The target was a DUF4440 domain-containing protein from Cytophagales.

Target sequence: MKSLLIPYCTLLSFVALAQQAPSKSQQEVQHTIITVFEALSNRDSVSLRNNCTTDVRFYEYGESWTIDTLIHRAIIKNTATDFKRTNKFEFINTTIKGDVAWATYNLTSTITSNGNERVVNWNETVILLRERKQWKLAVLQSTRVGK

Starting minibinder sequence: MDKLFLEVVKKIKELKNLEFIELEEEEVEESDKDITISSLKIKLGNYLIEIIHRTNRGEYFRLMVFNQKKKKQTVYAGIKKEKVLKIAKKASKE

All structures and binding effects described here were predicted by computer, and none was measured in a lab.

Introducing p.Lys71Arg into the binder left its predicted affinity about the same. Lys71, on the binder's fifth strand, rested against the target's Gln19, and arginine did likewise. One long, positive side chain apparently served as well as the other, and the starting design stayed in place.

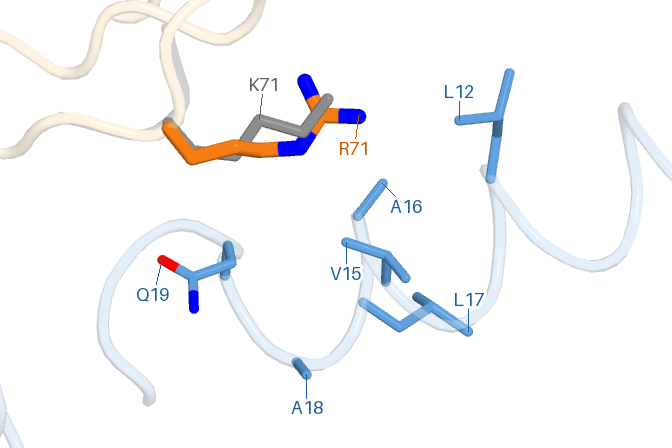
The binder's p.Lys71Arg near target Ala18 and Gln19, with the old side chain in gray, the new one in orange and target residues in blue. Dashes in these pictures mark polar contacts in a single prediction; a bond that most other predictions lack is treated as absent in the text.

If p.Tyr76Asp was introduced instead, binding was expected to stay about level. Tyr76, further along the same strand, lay against target Lys88, and aspartate kept that contact, while binder Lys72 and Thr74 picked up contacts with target Glu90. A negative charge beside the lysine may have made up for the missing ring. The mutation was not kept.

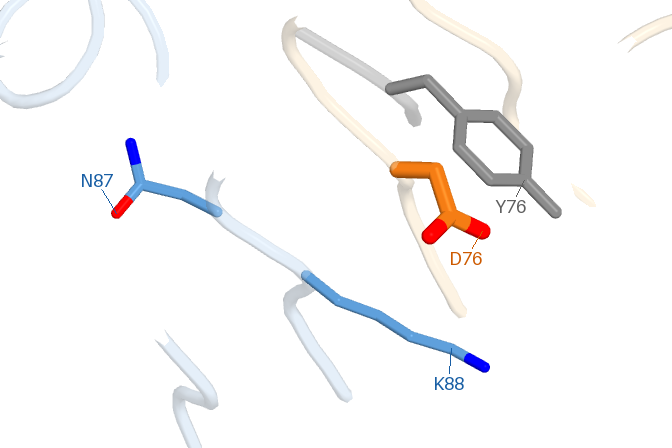
The binder's p.Tyr76Asp beside target Asn87 and Lys88.

When p.Tyr76Ile was applied, modelled binding weakened sharply. Isoleucine still touched target Lys88, and the binder even gained a hydrogen bond from its Arg57 to target Asn42 and a salt bridge from its Lys72 to target Glu90. The contacts did not explain the loss, and tyrosine stayed.

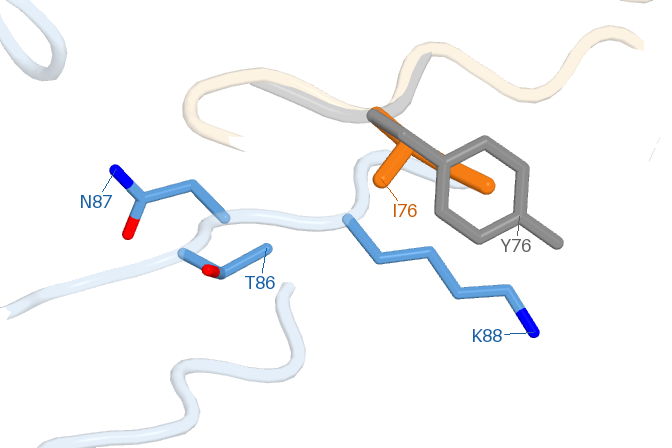
The binder's p.Tyr76Ile with target Thr86, Asn87 and Lys88, the old binder overlaid on the new pose.

For p.Ala77His, predicted affinity was badly compromised. Ala77, also on the fifth strand, sat against target Glu38 and shared a backbone hydrogen bond with target Asn87. Histidine preserved both and reached target Ile34 too. More contact was no help here, perhaps because a bulky ring was hard to accommodate between the paired strands and the target's helix.

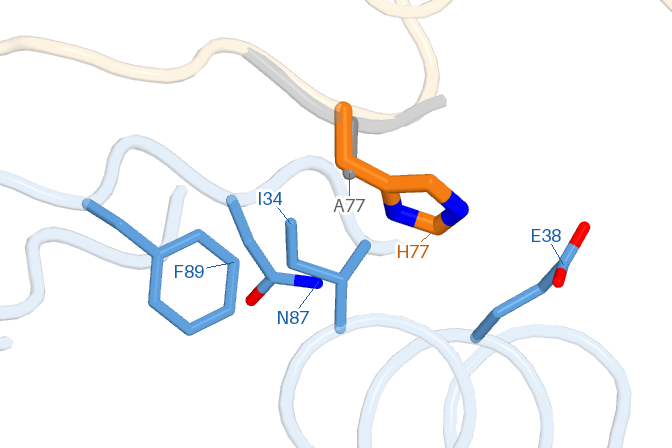
The binder's p.Ala77His among target Ile34, Glu38, Asn87 and Phe89.

Next came p.Val75Leu, which worsened computed binding. Val75 pointed from the fifth strand into a hydrophobic patch formed by target Ile34, Phe89 and Phe91. Leucine held the backbone hydrogen bond to Phe89 but no longer packed against that residue. Valine, which is compact and favors strands, probably fitted the patch better, and it was retained.

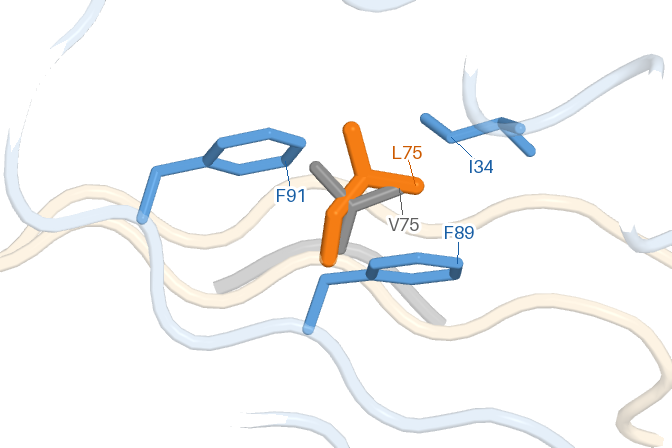
The binder's p.Val75Leu against target Ile34, Phe89 and Phe91.

Introducing p.Ala77Gly lowered predicted affinity by a wide margin. The backbone bond to target Asn87 survived, but removing alanine's methyl group removed the packing against target Glu38. Glycine's flexibility may also have loosened the strand. The starting sequence was still the best design so far.

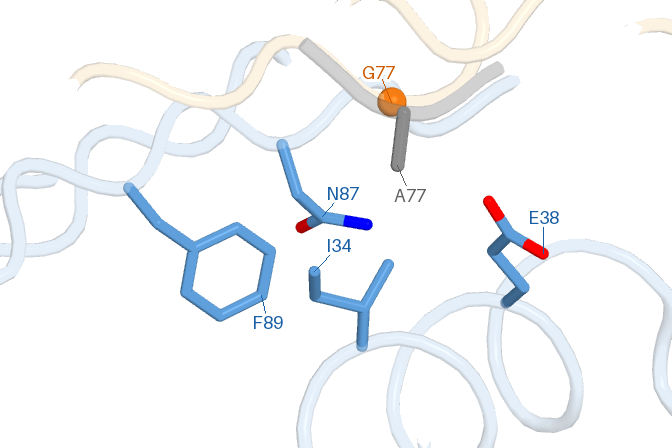
The binder's p.Ala77Gly with target Ile34, Glu38, Asn87 and Phe89.

If the binder carried p.Thr74Ile, binding was expected to improve. Threonine and isoleucine both leaned on target Lys88 from the fifth strand, and nearby binder Lys72 gained a contact with target Glu90. Isoleucine retains threonine's strand-friendly branching but is more hydrophobic, which plausibly suited the hydrocarbon stem of Lys88. This became the best design so far.

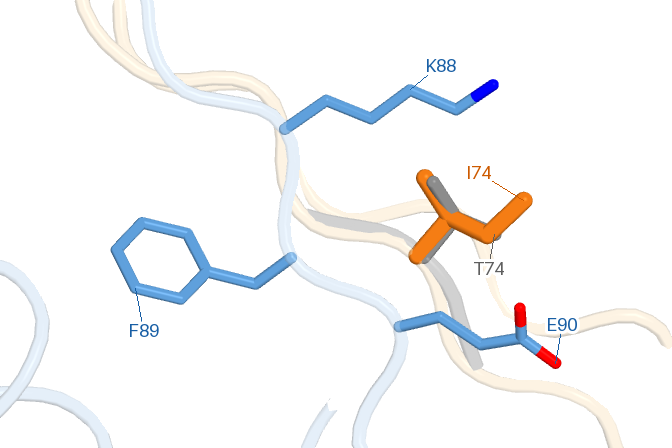
The binder's p.Thr74Ile alongside target Lys88, Phe89 and Glu90.

When p.Ala77Gly was applied on top of Ile74, modelled binding weakened. Glycine again kept the backbone bond to target Asn87 and lost touch with target Glu38. This time the binder also shifted, and its Phe66 came away from target Pro22. The methyl group seemed to matter in both backgrounds, and the mutation was dropped.

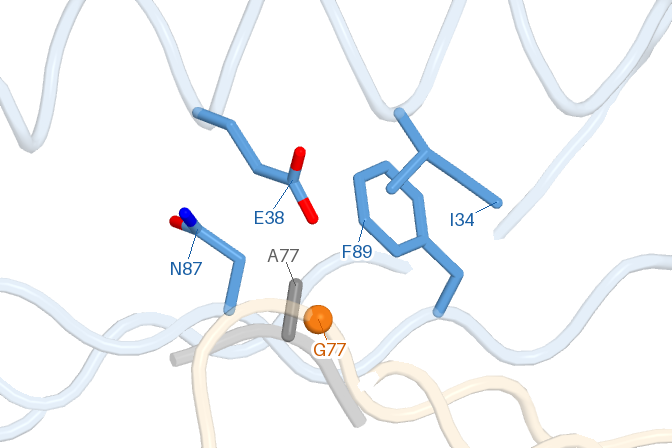
The binder's p.Ala77Gly near target Ile34, Glu38, Asn87 and Phe89.

For p.Gln73Ile, computed affinity was severely compromised. Gln73, on the fifth strand, had nestled against target Pro22 and Phe91, hydrogen-bonded to target Gln30 and paired its backbone with Phe91. With isoleucine, the binder could not be placed reliably, so its new contacts were unknown. Losing the polar amide was one possible cause.

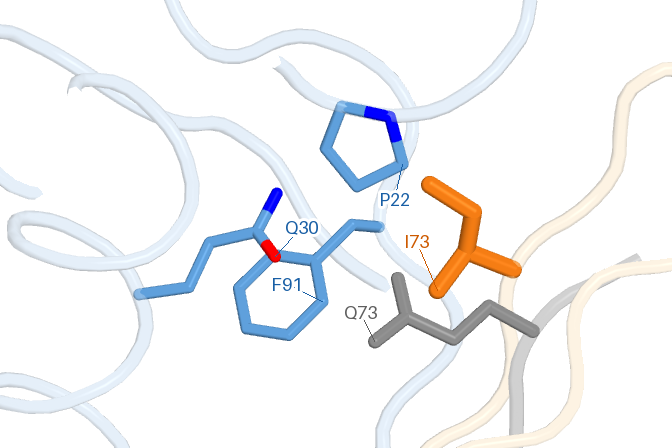
The binder's p.Gln73Ile with target Pro22, Gln30 and Phe91.

Then came p.Gln73His, which worsened predicted binding. Histidine maintained the packing with target Pro22 and Phe91 and the backbone pairing, but made no hydrogen bond to target Gln30. Binder Phe66 and Lys72 also lost contact with target Pro22 and Glu90, respectively. Together, the substitutions here suggested that glutamine's reach and amide tip both counted, and glutamine stayed.

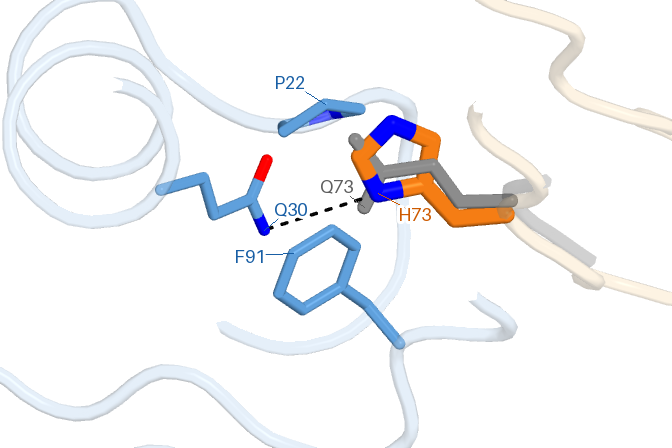
The binder's p.Gln73His with target Pro22, Gln30 and Phe91.

Introducing p.Ser31Asp kept modelled affinity roughly where it was. Position 31 lay in a binder loop, and neither serine nor aspartate made lasting contact with the target. The added charge presumably had little to act on, and it was not carried forward.

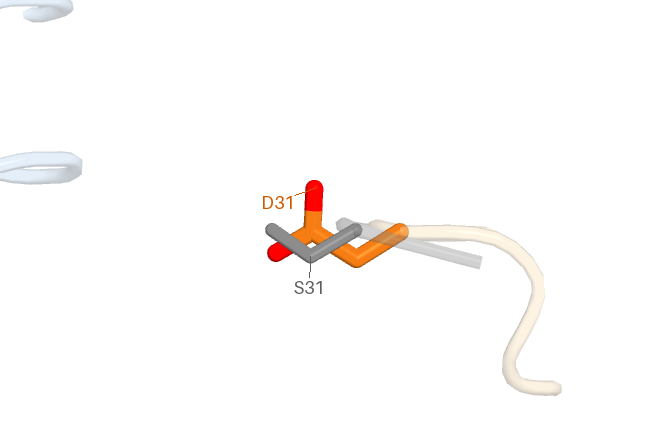
The binder's p.Ser31Asp, with no target residue near enough to show.

If p.Arg62Thr was introduced, binding was predicted to improve. Arg62, on the binder's fourth strand, had looked valuable: it hydrogen-bonded to target His31 and Thr35, lay against Ile34 and formed a salt bridge with Glu38. Threonine only grazed Ile34 and Glu38.

The binder, however, settled into a new position. Its Ser31 met target Val46 and its Lys41 hydrogen-bonded to target Gln27, although its Glu30 now approached the similarly negative target Asp44. Shortening the side chain may have allowed a better overall fit against the target's helix. The best design so far now carried Thr62 and Ile74.

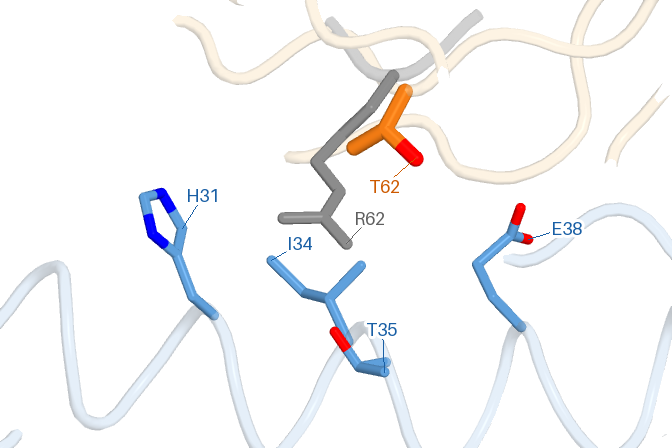
The binder's p.Arg62Thr facing target His31, Ile34, Thr35 and Glu38.

When p.Gly78His was applied to that design, computed binding weakened. Gly78, on the fifth strand, had used its backbone to hydrogen-bond to target Glu38 and Thr86. Histidine added a side-chain bond to Glu38 and pressed against target Glu38, Ser41, Arg85 and Thr86, but gave up the backbone bond to Thr86. The recently gained contacts with target Val46 and Gln27 vanished too, suggesting that the ring nudged the binder out of position. Glycine was retained.

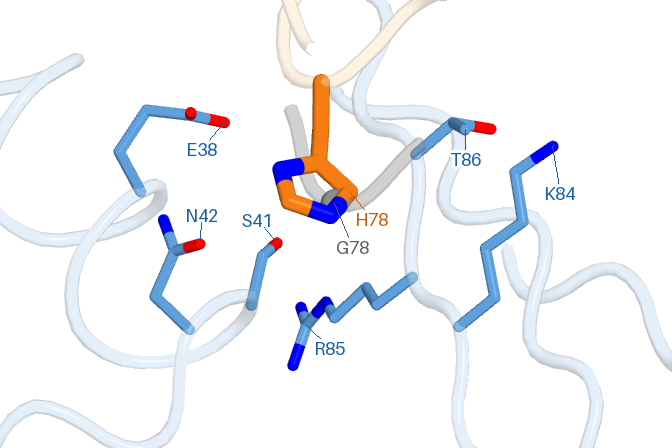
The binder's p.Gly78His among target Glu38, Ser41, Arg85 and Thr86.

For p.Ala77Ser, predicted affinity was heavily compromised. Serine matched alanine's contacts with target Glu38 and Asn87, yet hydrogen bonds were lost elsewhere, from binder Lys41 to target Gln27 and from binder Glu50 to target His31. A hydroxyl may have been costly to bury in this snug spot. Alanine had now outperformed larger, smaller and more polar replacements.

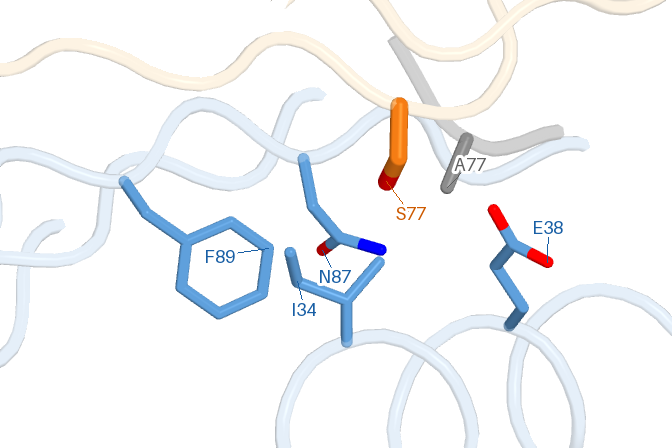
The binder's p.Ala77Ser beside target Ile34, Glu38, Asn87 and Phe89.

The next step revisited p.Ser31Asp, which worsened modelled binding in the Thr62 background. Ser31 now rested on target Val46. Aspartate did too, but the binder lost hydrogen bonds to target Gln27 and Asp44, along with the contact between its Tyr60 and target Lys84. A charge that was harmless away from the interface was probably unwelcome against a hydrophobic valine and near Asp44. Serine stayed.

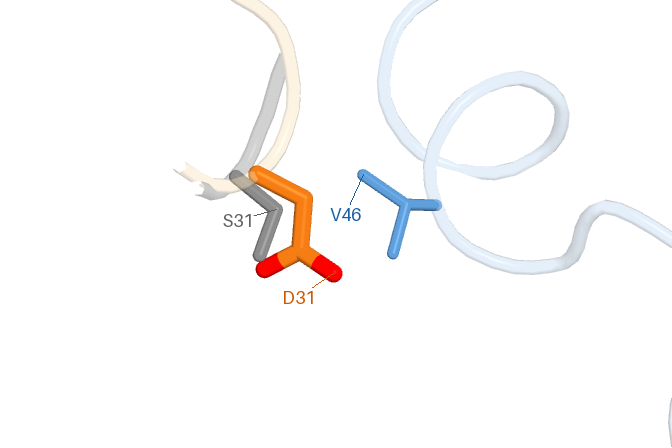
The binder's p.Ser31Asp next to target Val46.

Introducing p.Glu30Arg raised predicted affinity. In the same binder loop, Glu30 had touched target Ser47 while holding its negative charge close to target Asp44. Arginine formed a salt bridge with Asp44, hydrogen-bonded to Ser47 and took over the contact with target Val46 from binder Ser31. Turning repulsion into attraction was the likely benefit, and this became the best design so far.

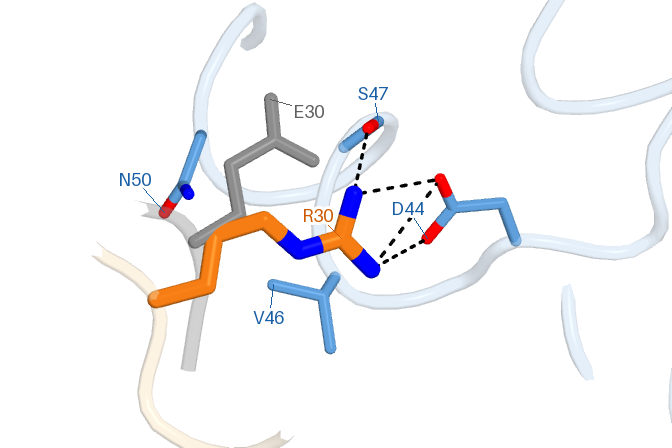
The binder's p.Glu30Arg with target Asp44, Val46 and Ser47.

If p.Lys72Leu was added, binding was expected to weaken greatly. Lys72, on the fifth strand, only brushed target Glu90, yet with leucine no dependable bound arrangement emerged. The positive charge may have helped near that glutamate, but so faint a contact did not account for so large a loss. The mutation was discarded.

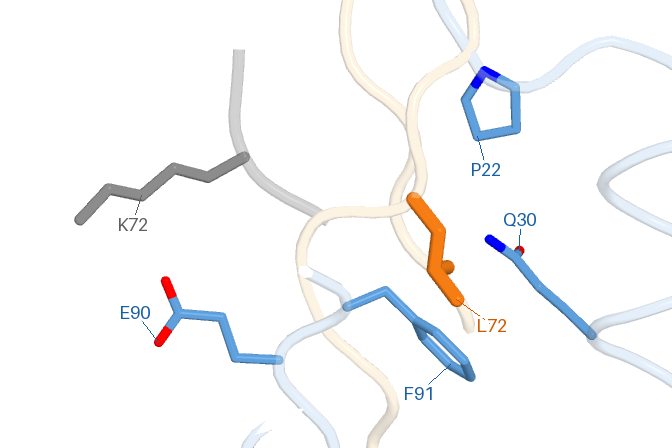
The binder's p.Lys72Leu overlaid on the earlier design's pose, with target Pro22, Gln30, Glu90 and Phe91.

The best design overall was p.Glu30Arg + p.Arg62Thr + p.Thr74Ile. It was predicted to bind far better than the starting design, and its interface was modelled with confidence.

Final minibinder sequence: MDKLFLEVVKKIKELKNLEFIELEEEEVERSDKDITISSLKIKLGNYLIEIIHRTNRGEYFTLMVFNQKKKKQIVYAGIKKEKVLKIAKKASKE

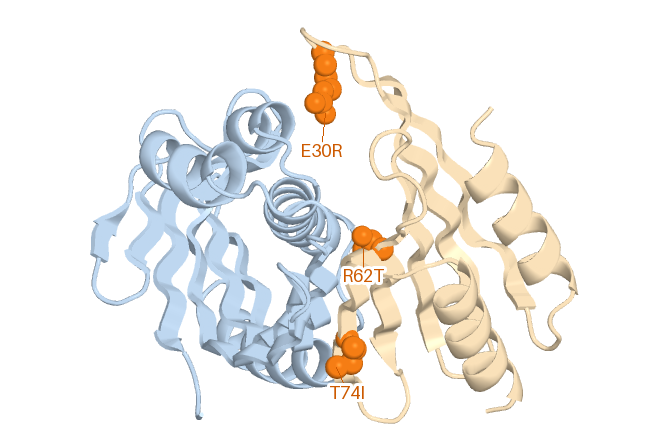
The whole final complex, with the target in pale blue, the binder in pale orange and the side chains that differ from the start as orange spheres.

Taken together, the predictions favored a binder whose fifth strand paired with the target's backbone at Asn87, Phe89 and Phe91. Along that strand they preferred glutamine at 73 to reach target Gln30, a compact valine at 75 for the hydrophobic patch, alanine at 77 against target Glu38 and glycine at 78. On the strand's other face, hydrophobic isoleucine at 74 suited target Lys88, position 76 accepted tyrosine or aspartate but not isoleucine, and lysine at 72 fared far better than leucine.

Away from that strand, the predictions favored a short threonine over arginine at binder position 62, and a long, positive side chain at 30 to meet target Asp44. They argued against negative charge at binder positions 30 and 31 once that loop reached the target, against giving up Gln73 or Ala77, and against extra bulk at 75, 77 or 78, even where it added contacts.